Q: The target is an IrrE N-terminal-like domain-containing protein: MTEKELLDLHKVTLREFTSQQWSRNGFYDDINRIIYINADLSSDERRKVLFHELGHLDHFRSLYQNAPLLCENEANRYMIQNLVAEEIAEYGVESFNSVRFMERYQLKTVTDEVMIQDEFYKQVSNM

The starting design is a 65-residue minibinder: MKKDYKKMSLEELEKEVKELKKKEKEEYDGMSASEQASLIQDTINAIIALFQKIEKEEEEKKKNQ

In silico complex, binder last:
């Protein structure tokens, strides 16, 4: 699914900024439904950040203020879920390698690894 | 006690964003998780307001051409 197709599906607008304006990778404006992405990201980083910010679509109002770590964990799981699905669709289940996946998207934590393995298992089990 | 970034001028927003970035650079690591989240959200809100103000002023320039 192309970036344009994802934006249209979720009814959000994308805007870009540069690292000179802010060094953050991306953020989401829930009032205007605008995803902001750093234009200096690689294409793989951009894809990762796009899914992460899409994972915030339901994190509005007081939820984020009261449970920020929960909201970030949910956005990370949504991102991992979608990237794993794309990897499987592109290369097949038999070619999936969690170490290579983590290197591609610069995912480095044990929490990331556990989420990746859990999401891969869930998706294969539902095939 | 939350600032209303929508009412700030472009110059005020630029100053506020600079101050928030400086606070993050200098103080973030010493903050609680709640304070860290609040600072990041304040910075996001200020930057959104700044970008919207810039875009509005650019549109007004185009109308005057």
């Amino acid at each position: 699914m192309t970036e344009k197709e994802l934006l249209d599906l979720h009814k959000v607008t994308l805007r870009e900024f540069t690292s000179q304006q802010w060094s953050r990778n991306g953020f989401y404006d829930d009032i205007n439904r605008i995803i902001y992405i750093n234009a200096d990201l690689s294409s793989d980083e951009r894809r990762k950040v796009l899914f992460h910010e899409l994972g915030h679509l339901d994190h509005f109002r007081s939820l984020y203020q009261n449970a920020p770590l929960l909201c970030e964990n949910e956005a990370n799981r949504y991102m991992i879920q979608n990237l794993v699905a794309e990897e499987i669709a592109e290369y097949g289940v038999e070619s999936f390698n969690s170490v290579r996946f983590m290197e591609r998207y610069q995912l480095k934590t044990v929490t990331d690894e556990v989420m990746i393995q859990d999401e891969f298992y869930k998706q294969v089990s539902n095939m | 006690m939350k600032k209303d970034y929508k009412k700030m001028s472009l110059e005020e927003l630029e100053k506020e964003v600079k101050e928030l970035k400086k606070k993050e650079k200098e103080e973030y690591d010493g903050m609680s998780a709640s304070e860290q989240a609040s600072l990041i959200q304040d910075t996001i809100n200020a930057i959104i307001a700044l970008f919207q103000k810039i875009e509005k002023e650019e549109e007004e320039k185009k109308k005057n051409q």

Where do they meet?

A: The binder's second helix lays I44, I47, I48 and F51 across a largely aromatic patch that includes target F17, W22, F27 and Y36. Binder E55 forms a salt bridge with target R15, A37 reaches target P68, and K21, on the first helix, meets target Q21 and W22. All structures and outcomes here are predicted, not measured.

Q: What happens with E24Y+I40T+Q52M? E24, on the first helix, grazes target W22, while on the second, I40 grazes target R24 and Q52 target D29 and N32.

A: Predicted affinity decreases sharply, and no reliable binding arrangement emerges. Such light original contacts don't explain so large a loss.

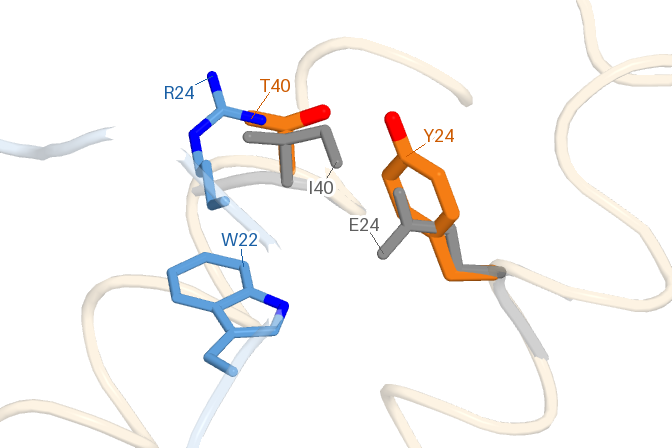
E24Y and I40T are overlaid on the earlier pose near target W22 and R24, with old side chains gray, new ones orange and target residues blue. Here and below, any dashes link polar atoms that lie close in one sampled model; the text follows the consensus of the predictions, so the two can differ.

Q: And K2H+I44R? K2, in a loop, brushes target Q65, and I44 rests on target W22 and F27.

A: It ranks about the same, so the starting design remains the current lead. H2 makes no lasting contact, while R44 keeps both aromatic partners, probably because arginine's long carbon stem can stand in for isoleucine.

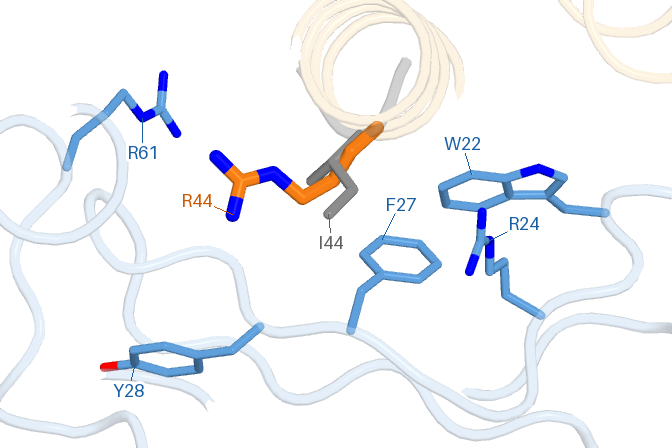
I44R is shown among target W22, F27, Y28 and R61.

Q: What about Q41E+I44R+E55D? Q41 skims target Y64, I44 lies against target W22 and F27, and E55 pairs with target R15.

A: This variant ranks better and becomes the current lead. E41 hydrogen-bonds to target Q65, and D55 keeps the salt bridge. R44 holds both rings and hydrogen-bonds to the backbone of target Y28, despite the like charge of target R61 nearby. The added bonds may explain the gain, but no single edit can take the credit.

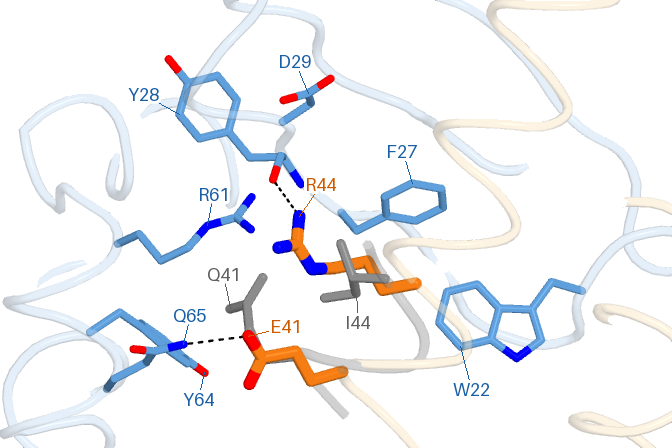
I44R and Q41E appear with target W22, F27, Y28, R61 and Q65.

Q: How does R44Y+F51R+Q52M fare? R44 has those ring and backbone contacts, F51 nestles among target R15, F17, Q21 and Y36, and Q52 lightly touches target D29, N32, I34 and Y36.

A: It is far inferior by the score, with no dependable pose. One plausible cause is that R51 brings a positive charge into an aromatic patch beside target R15, though losing binder R44 could also matter.

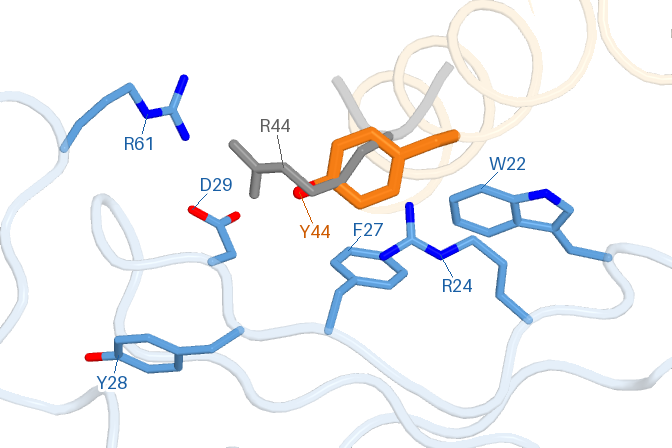
R44Y is drawn beside target W22, F27, Y28 and R61.

Q: What of R44V+I48V? R44 contacts target W22, F27 and Y28, and I48, a helical turn along, sits against target F27, D29 and Y36.

A: That is a predicted loss, and the binder's placement becomes uncertain. Valine is hydrophobic but short, so the pair may fail to reach across target F27.

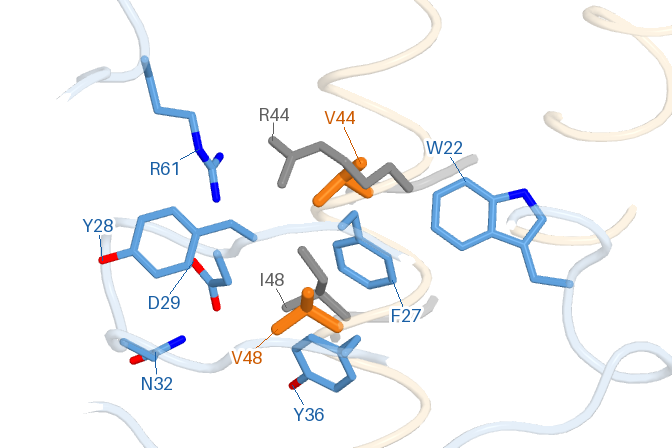
R44V and I48V are seen with target W22, F27, D29 and Y36.

Q: And I40W+E41Y+Q52Y? In the current lead, I40 leans on target R24, E41 bonds to target Q65, and Q52 only skirts the site.

A: Predicted affinity is essentially unchanged, and the edits are not kept. W40 touches target W22 and R24, Y41 still bonds to target Q65, and Y52 finds no stable partner. Larger rings here seem to add little overall.

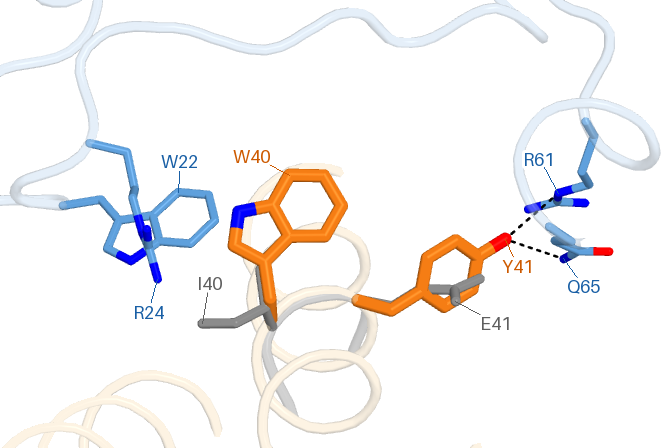
I40W and E41Y are shown near target W22, R24, R61 and Q65.

Q: What does I40R+E41D+F51R do? I40 meets target R24, E41 target Q65, and F51 the patch around target F17 and Y36.

A: It ranks far worse and cannot be placed with confidence. Both new arginines would sit near target arginines, R24 and R15, so repulsion is a reasonable guess.

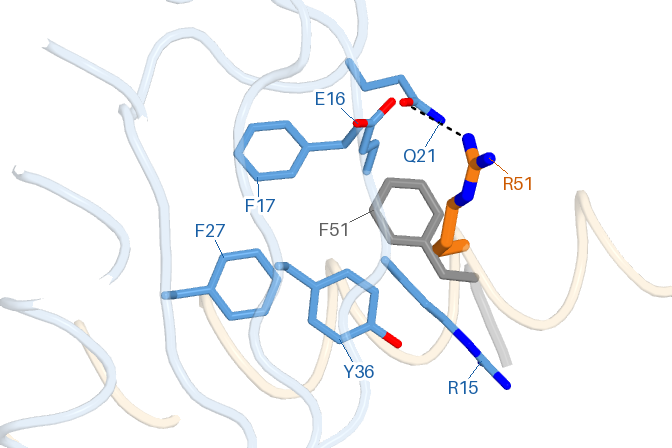
F51R appears among target R15, F17, Q21 and Y36.

Q: How about I47V+F51R+D55S? I47 rests on target W22, F51 fills that same patch, and D55 pairs with target R15.

A: The predicted loss is large, again without a trustworthy pose. Every variant carrying F51R has fared badly, which suggests the patch disfavors a positive charge. The edit never comes alone, however, and here the acid facing target R15 is also gone.

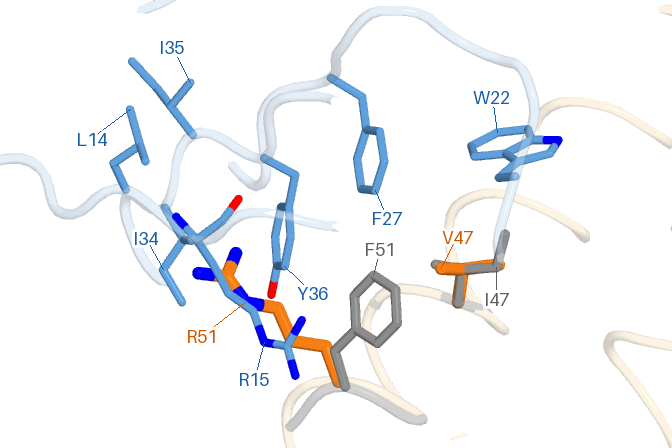
F51R and I47V are laid onto the earlier pose beside target R15, W22, F27 and Y36.

Q: And K21Q+E58R? Binder K21 hydrogen-bonds to the backbone of target Q20 and Q21, while E58, late in the second helix, has no regular partner.

A: Predicted affinity increases, making this the current lead. Binder Q21 settles against target W22, while R58 makes no persistent contact. Elsewhere, binder V17 meets target Q21, binder Y28 bonds to target R24, and I47 reaches target F27, although F51 loses target R15 and Q21. A better-seated first helix may be responsible, but the two edits aren't separated.

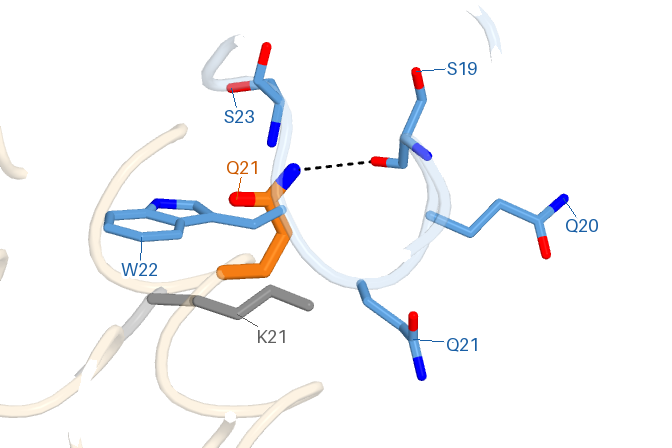
Binder K21Q is drawn with target Q20, Q21 and W22.

Q: What comes of E24L+A37D? Binder E24 now hydrogen-bonds to target W22 and forms a salt bridge with target R24, while A37 has no consistent contact.

A: The variant is far inferior by the score, and its pose is unresolved. Leucine can make neither polar interaction, which may account for the loss, though the new charge at binder position 37 could contribute.

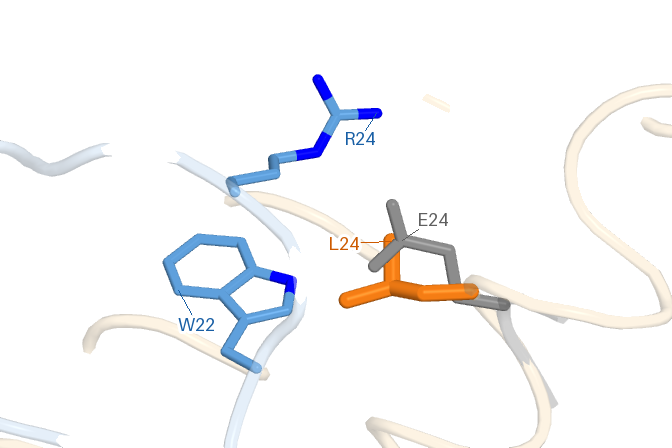
E24L is superimposed on the earlier pose next to target W22 and R24.

Q: What about E24Q+I48T+F51Y? E24 has those two polar links, I48 touches target F27, D29 and Y36, and F51 touches target F17 and Y36.

A: Predicted affinity decreases steeply, with no convincing placement. T48 and Y51 each add a hydroxyl to the hydrophobic face, and burying one without a partner is costly. That may compound the loss of charge at binder position 24.

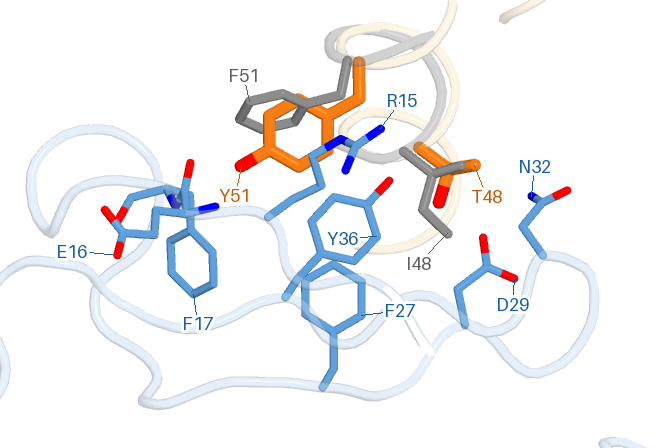
F51Y and I48T are overlaid on the earlier pose with target F17, F27, D29 and Y36.

Q: And E24D+F51Q+D55P? E24 links to target W22 and R24, F51 to target F17 and Y36, and D55 to target R15.

A: It ranks worse. D24 preserves both interactions, but Q51 keeps only target Y36, and P55 gives up the salt bridge. Thinner packing and proline's tendency to disrupt helices are likely reasons.

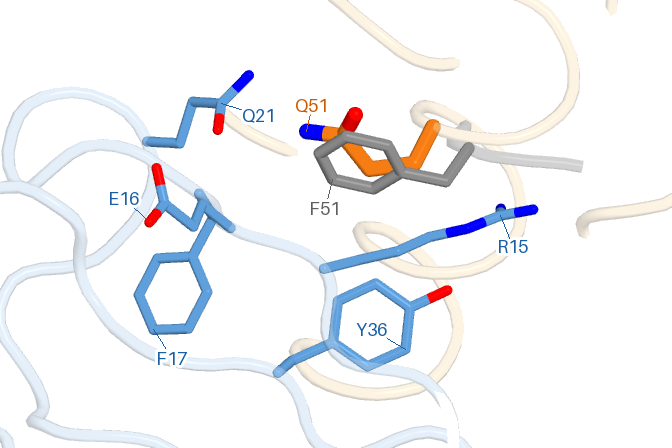
F51Q is shown with target R15, F17 and Y36.

Q: How does Q21Y+F51L+D55V fare? Binder Q21 lies on target W22, F51 on target F17 and Y36, and D55 pairs with target R15.

A: It brings a large predicted gain and becomes the current lead. Y21 spans target W22 and R24, L51 contacts target F17, W22, F27 and Y36, and V55 presses against target R15 and Y36. The pose shifts, bringing I40 onto target Y64 and Q65, while binder E24 loses both polar links. Closer hydrophobic fit seems to outweigh the lost salt bridges, though each edit's share is unknown.

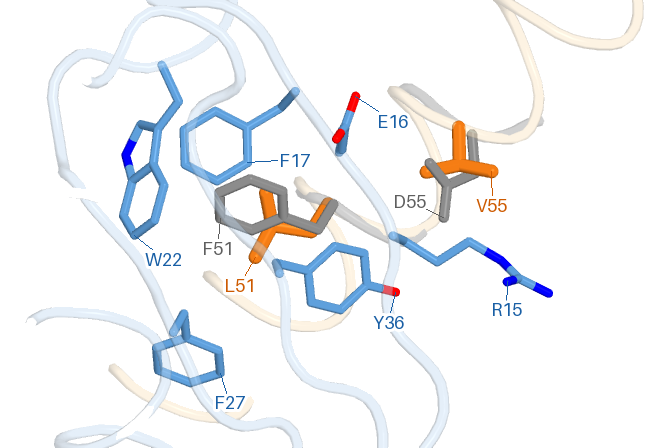
F51L and D55V appear with target R15, F17, W22, F27 and Y36, with the old binder laid onto the new pose.

Q: What happens with I40L+I47M+R58D? I40 now sits against target Y64, Q65 and P68, I47 against target W22 and F27, and R58 brushes target T18 and Q21.

A: It ranks far worse, leaving no credible pose. Two edits preserve hydrophobic character, so isoleucine's branched shape may matter, but the charge reversal at binder position 58 cannot be excluded.

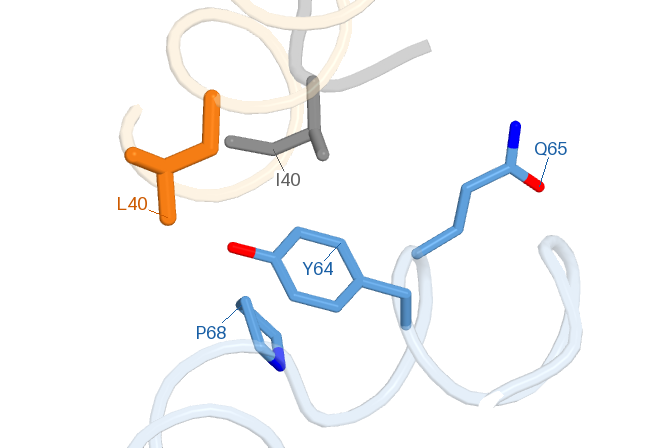
I40L is drawn beside target Y64, Q65 and P68.

Q: And N45E+L50W, both on the second helix? N45 hydrogen-bonds to target R61, and L50 rests against target W22.

A: Predicted affinity decreases greatly. E45 forms a salt bridge with target R61 and W50 still meets target W22, while I48 loses target I31. These contacts don't readily explain the size of the drop, and a new salt bridge evidently guarantees nothing.

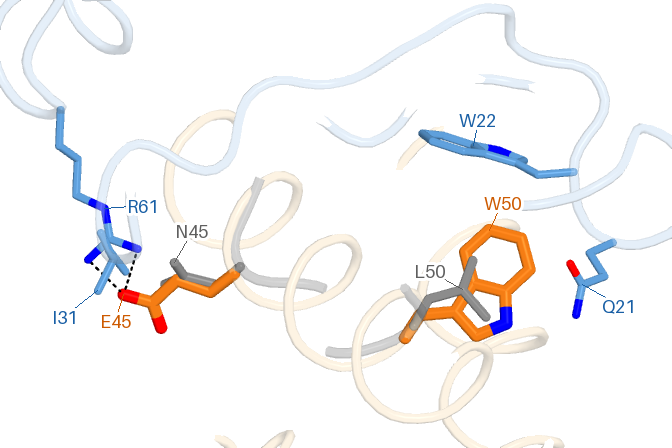
L50W and N45E are seen with target Q21, W22, I31 and R61.

Q: What of I40W+R44N+Q52L? I40 meets target Y64, Q65 and P68, R44 lies along target F27 and Y64 and bonds to the target Y28 backbone, and Q52 grazes target D29, N32 and Y36.

A: The result is far inferior by the score, with no settled arrangement. Asparagine is probably too short to replace R44. I40W was tolerated in an earlier combination, but the shifted pose may leave it less room.

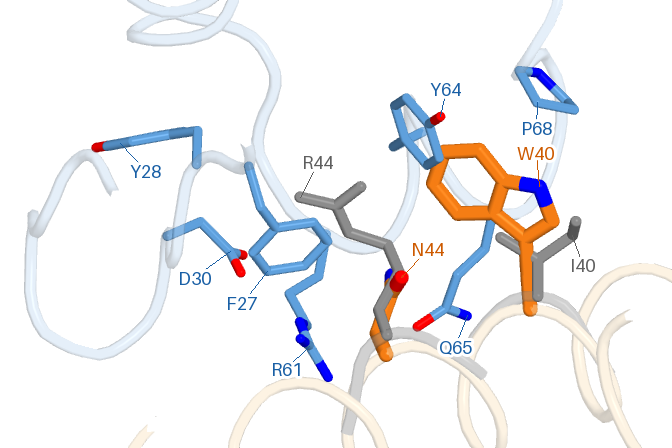
R44N and I40W are placed on the earlier pose near target F27, Y28, Y64, Q65 and P68.

Q: How about K23Q+L50K+R58E? K23, on the first helix, has no stable contact, L50 touches target W22, and R58 skims target T18 and Q21.

A: It ranks about level, so the current lead stays. Q23 remains unengaged, E58 hydrogen-bonds to target Q21, and K50 still lies against target W22, presumably through its carbon stem.

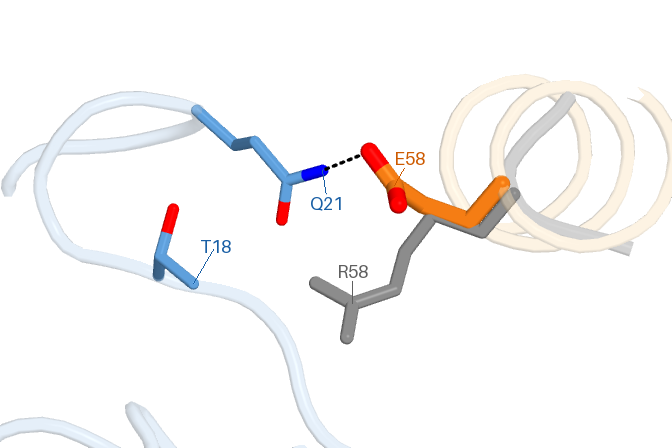
R58E is shown with target T18 and Q21.

Q: Which design ranks best overall?

A: The one produced by Q21Y+F51L+D55V. It ranks far better than the start, from which it differs by K21Y+Q41E+I44R+F51L+E55V+E58R, and its interface is confidently predicted.

Its sequence is: MKKDYKKMSLEELEKEVKELYKKEKEEYDGMSASEQASLIEDTRNAIIALLQKIVKEREEKKKNQ

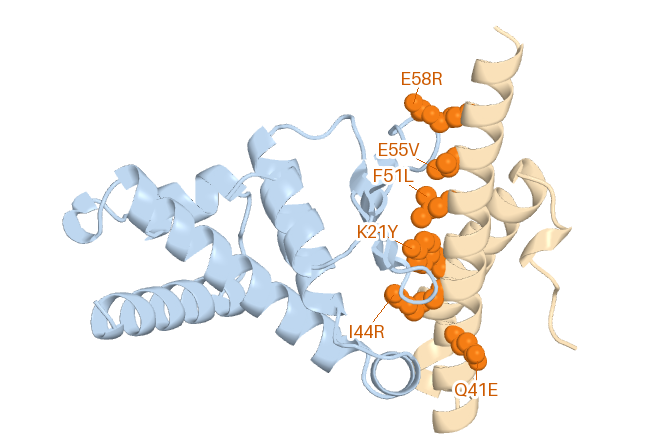
The whole complex shows the target in pale blue and the binder in pale orange, with side chains changed from the start as orange spheres.

Q: What does this target want from a binder?

A: The predictions favor a well-fitted hydrophobic helix face over target F17, W22, F27 and Y36. Binder I47, I48 and L51 form its core, with V55 against target R15 and Y36, and the Y21 ring over target W22 and R24. Position 44 appears to suit isoleucine or arginine, the latter also reaching the target Y28 backbone. Further along, I40 supplies nonpolar contact around target Y64 and P68, while polar E41 and N45 meet target Q65 and R61.

They disfavor variants with charged or polar groups at binder position 51, smaller side chains at 44 and 48, or proline at 55, although all these edits come in combinations. Salt bridges alone are a poor guide: a large predicted gain comes while giving them up, and a large predicted loss while adding one. The safer priority is close nonpolar packing on the target's aromatic patch.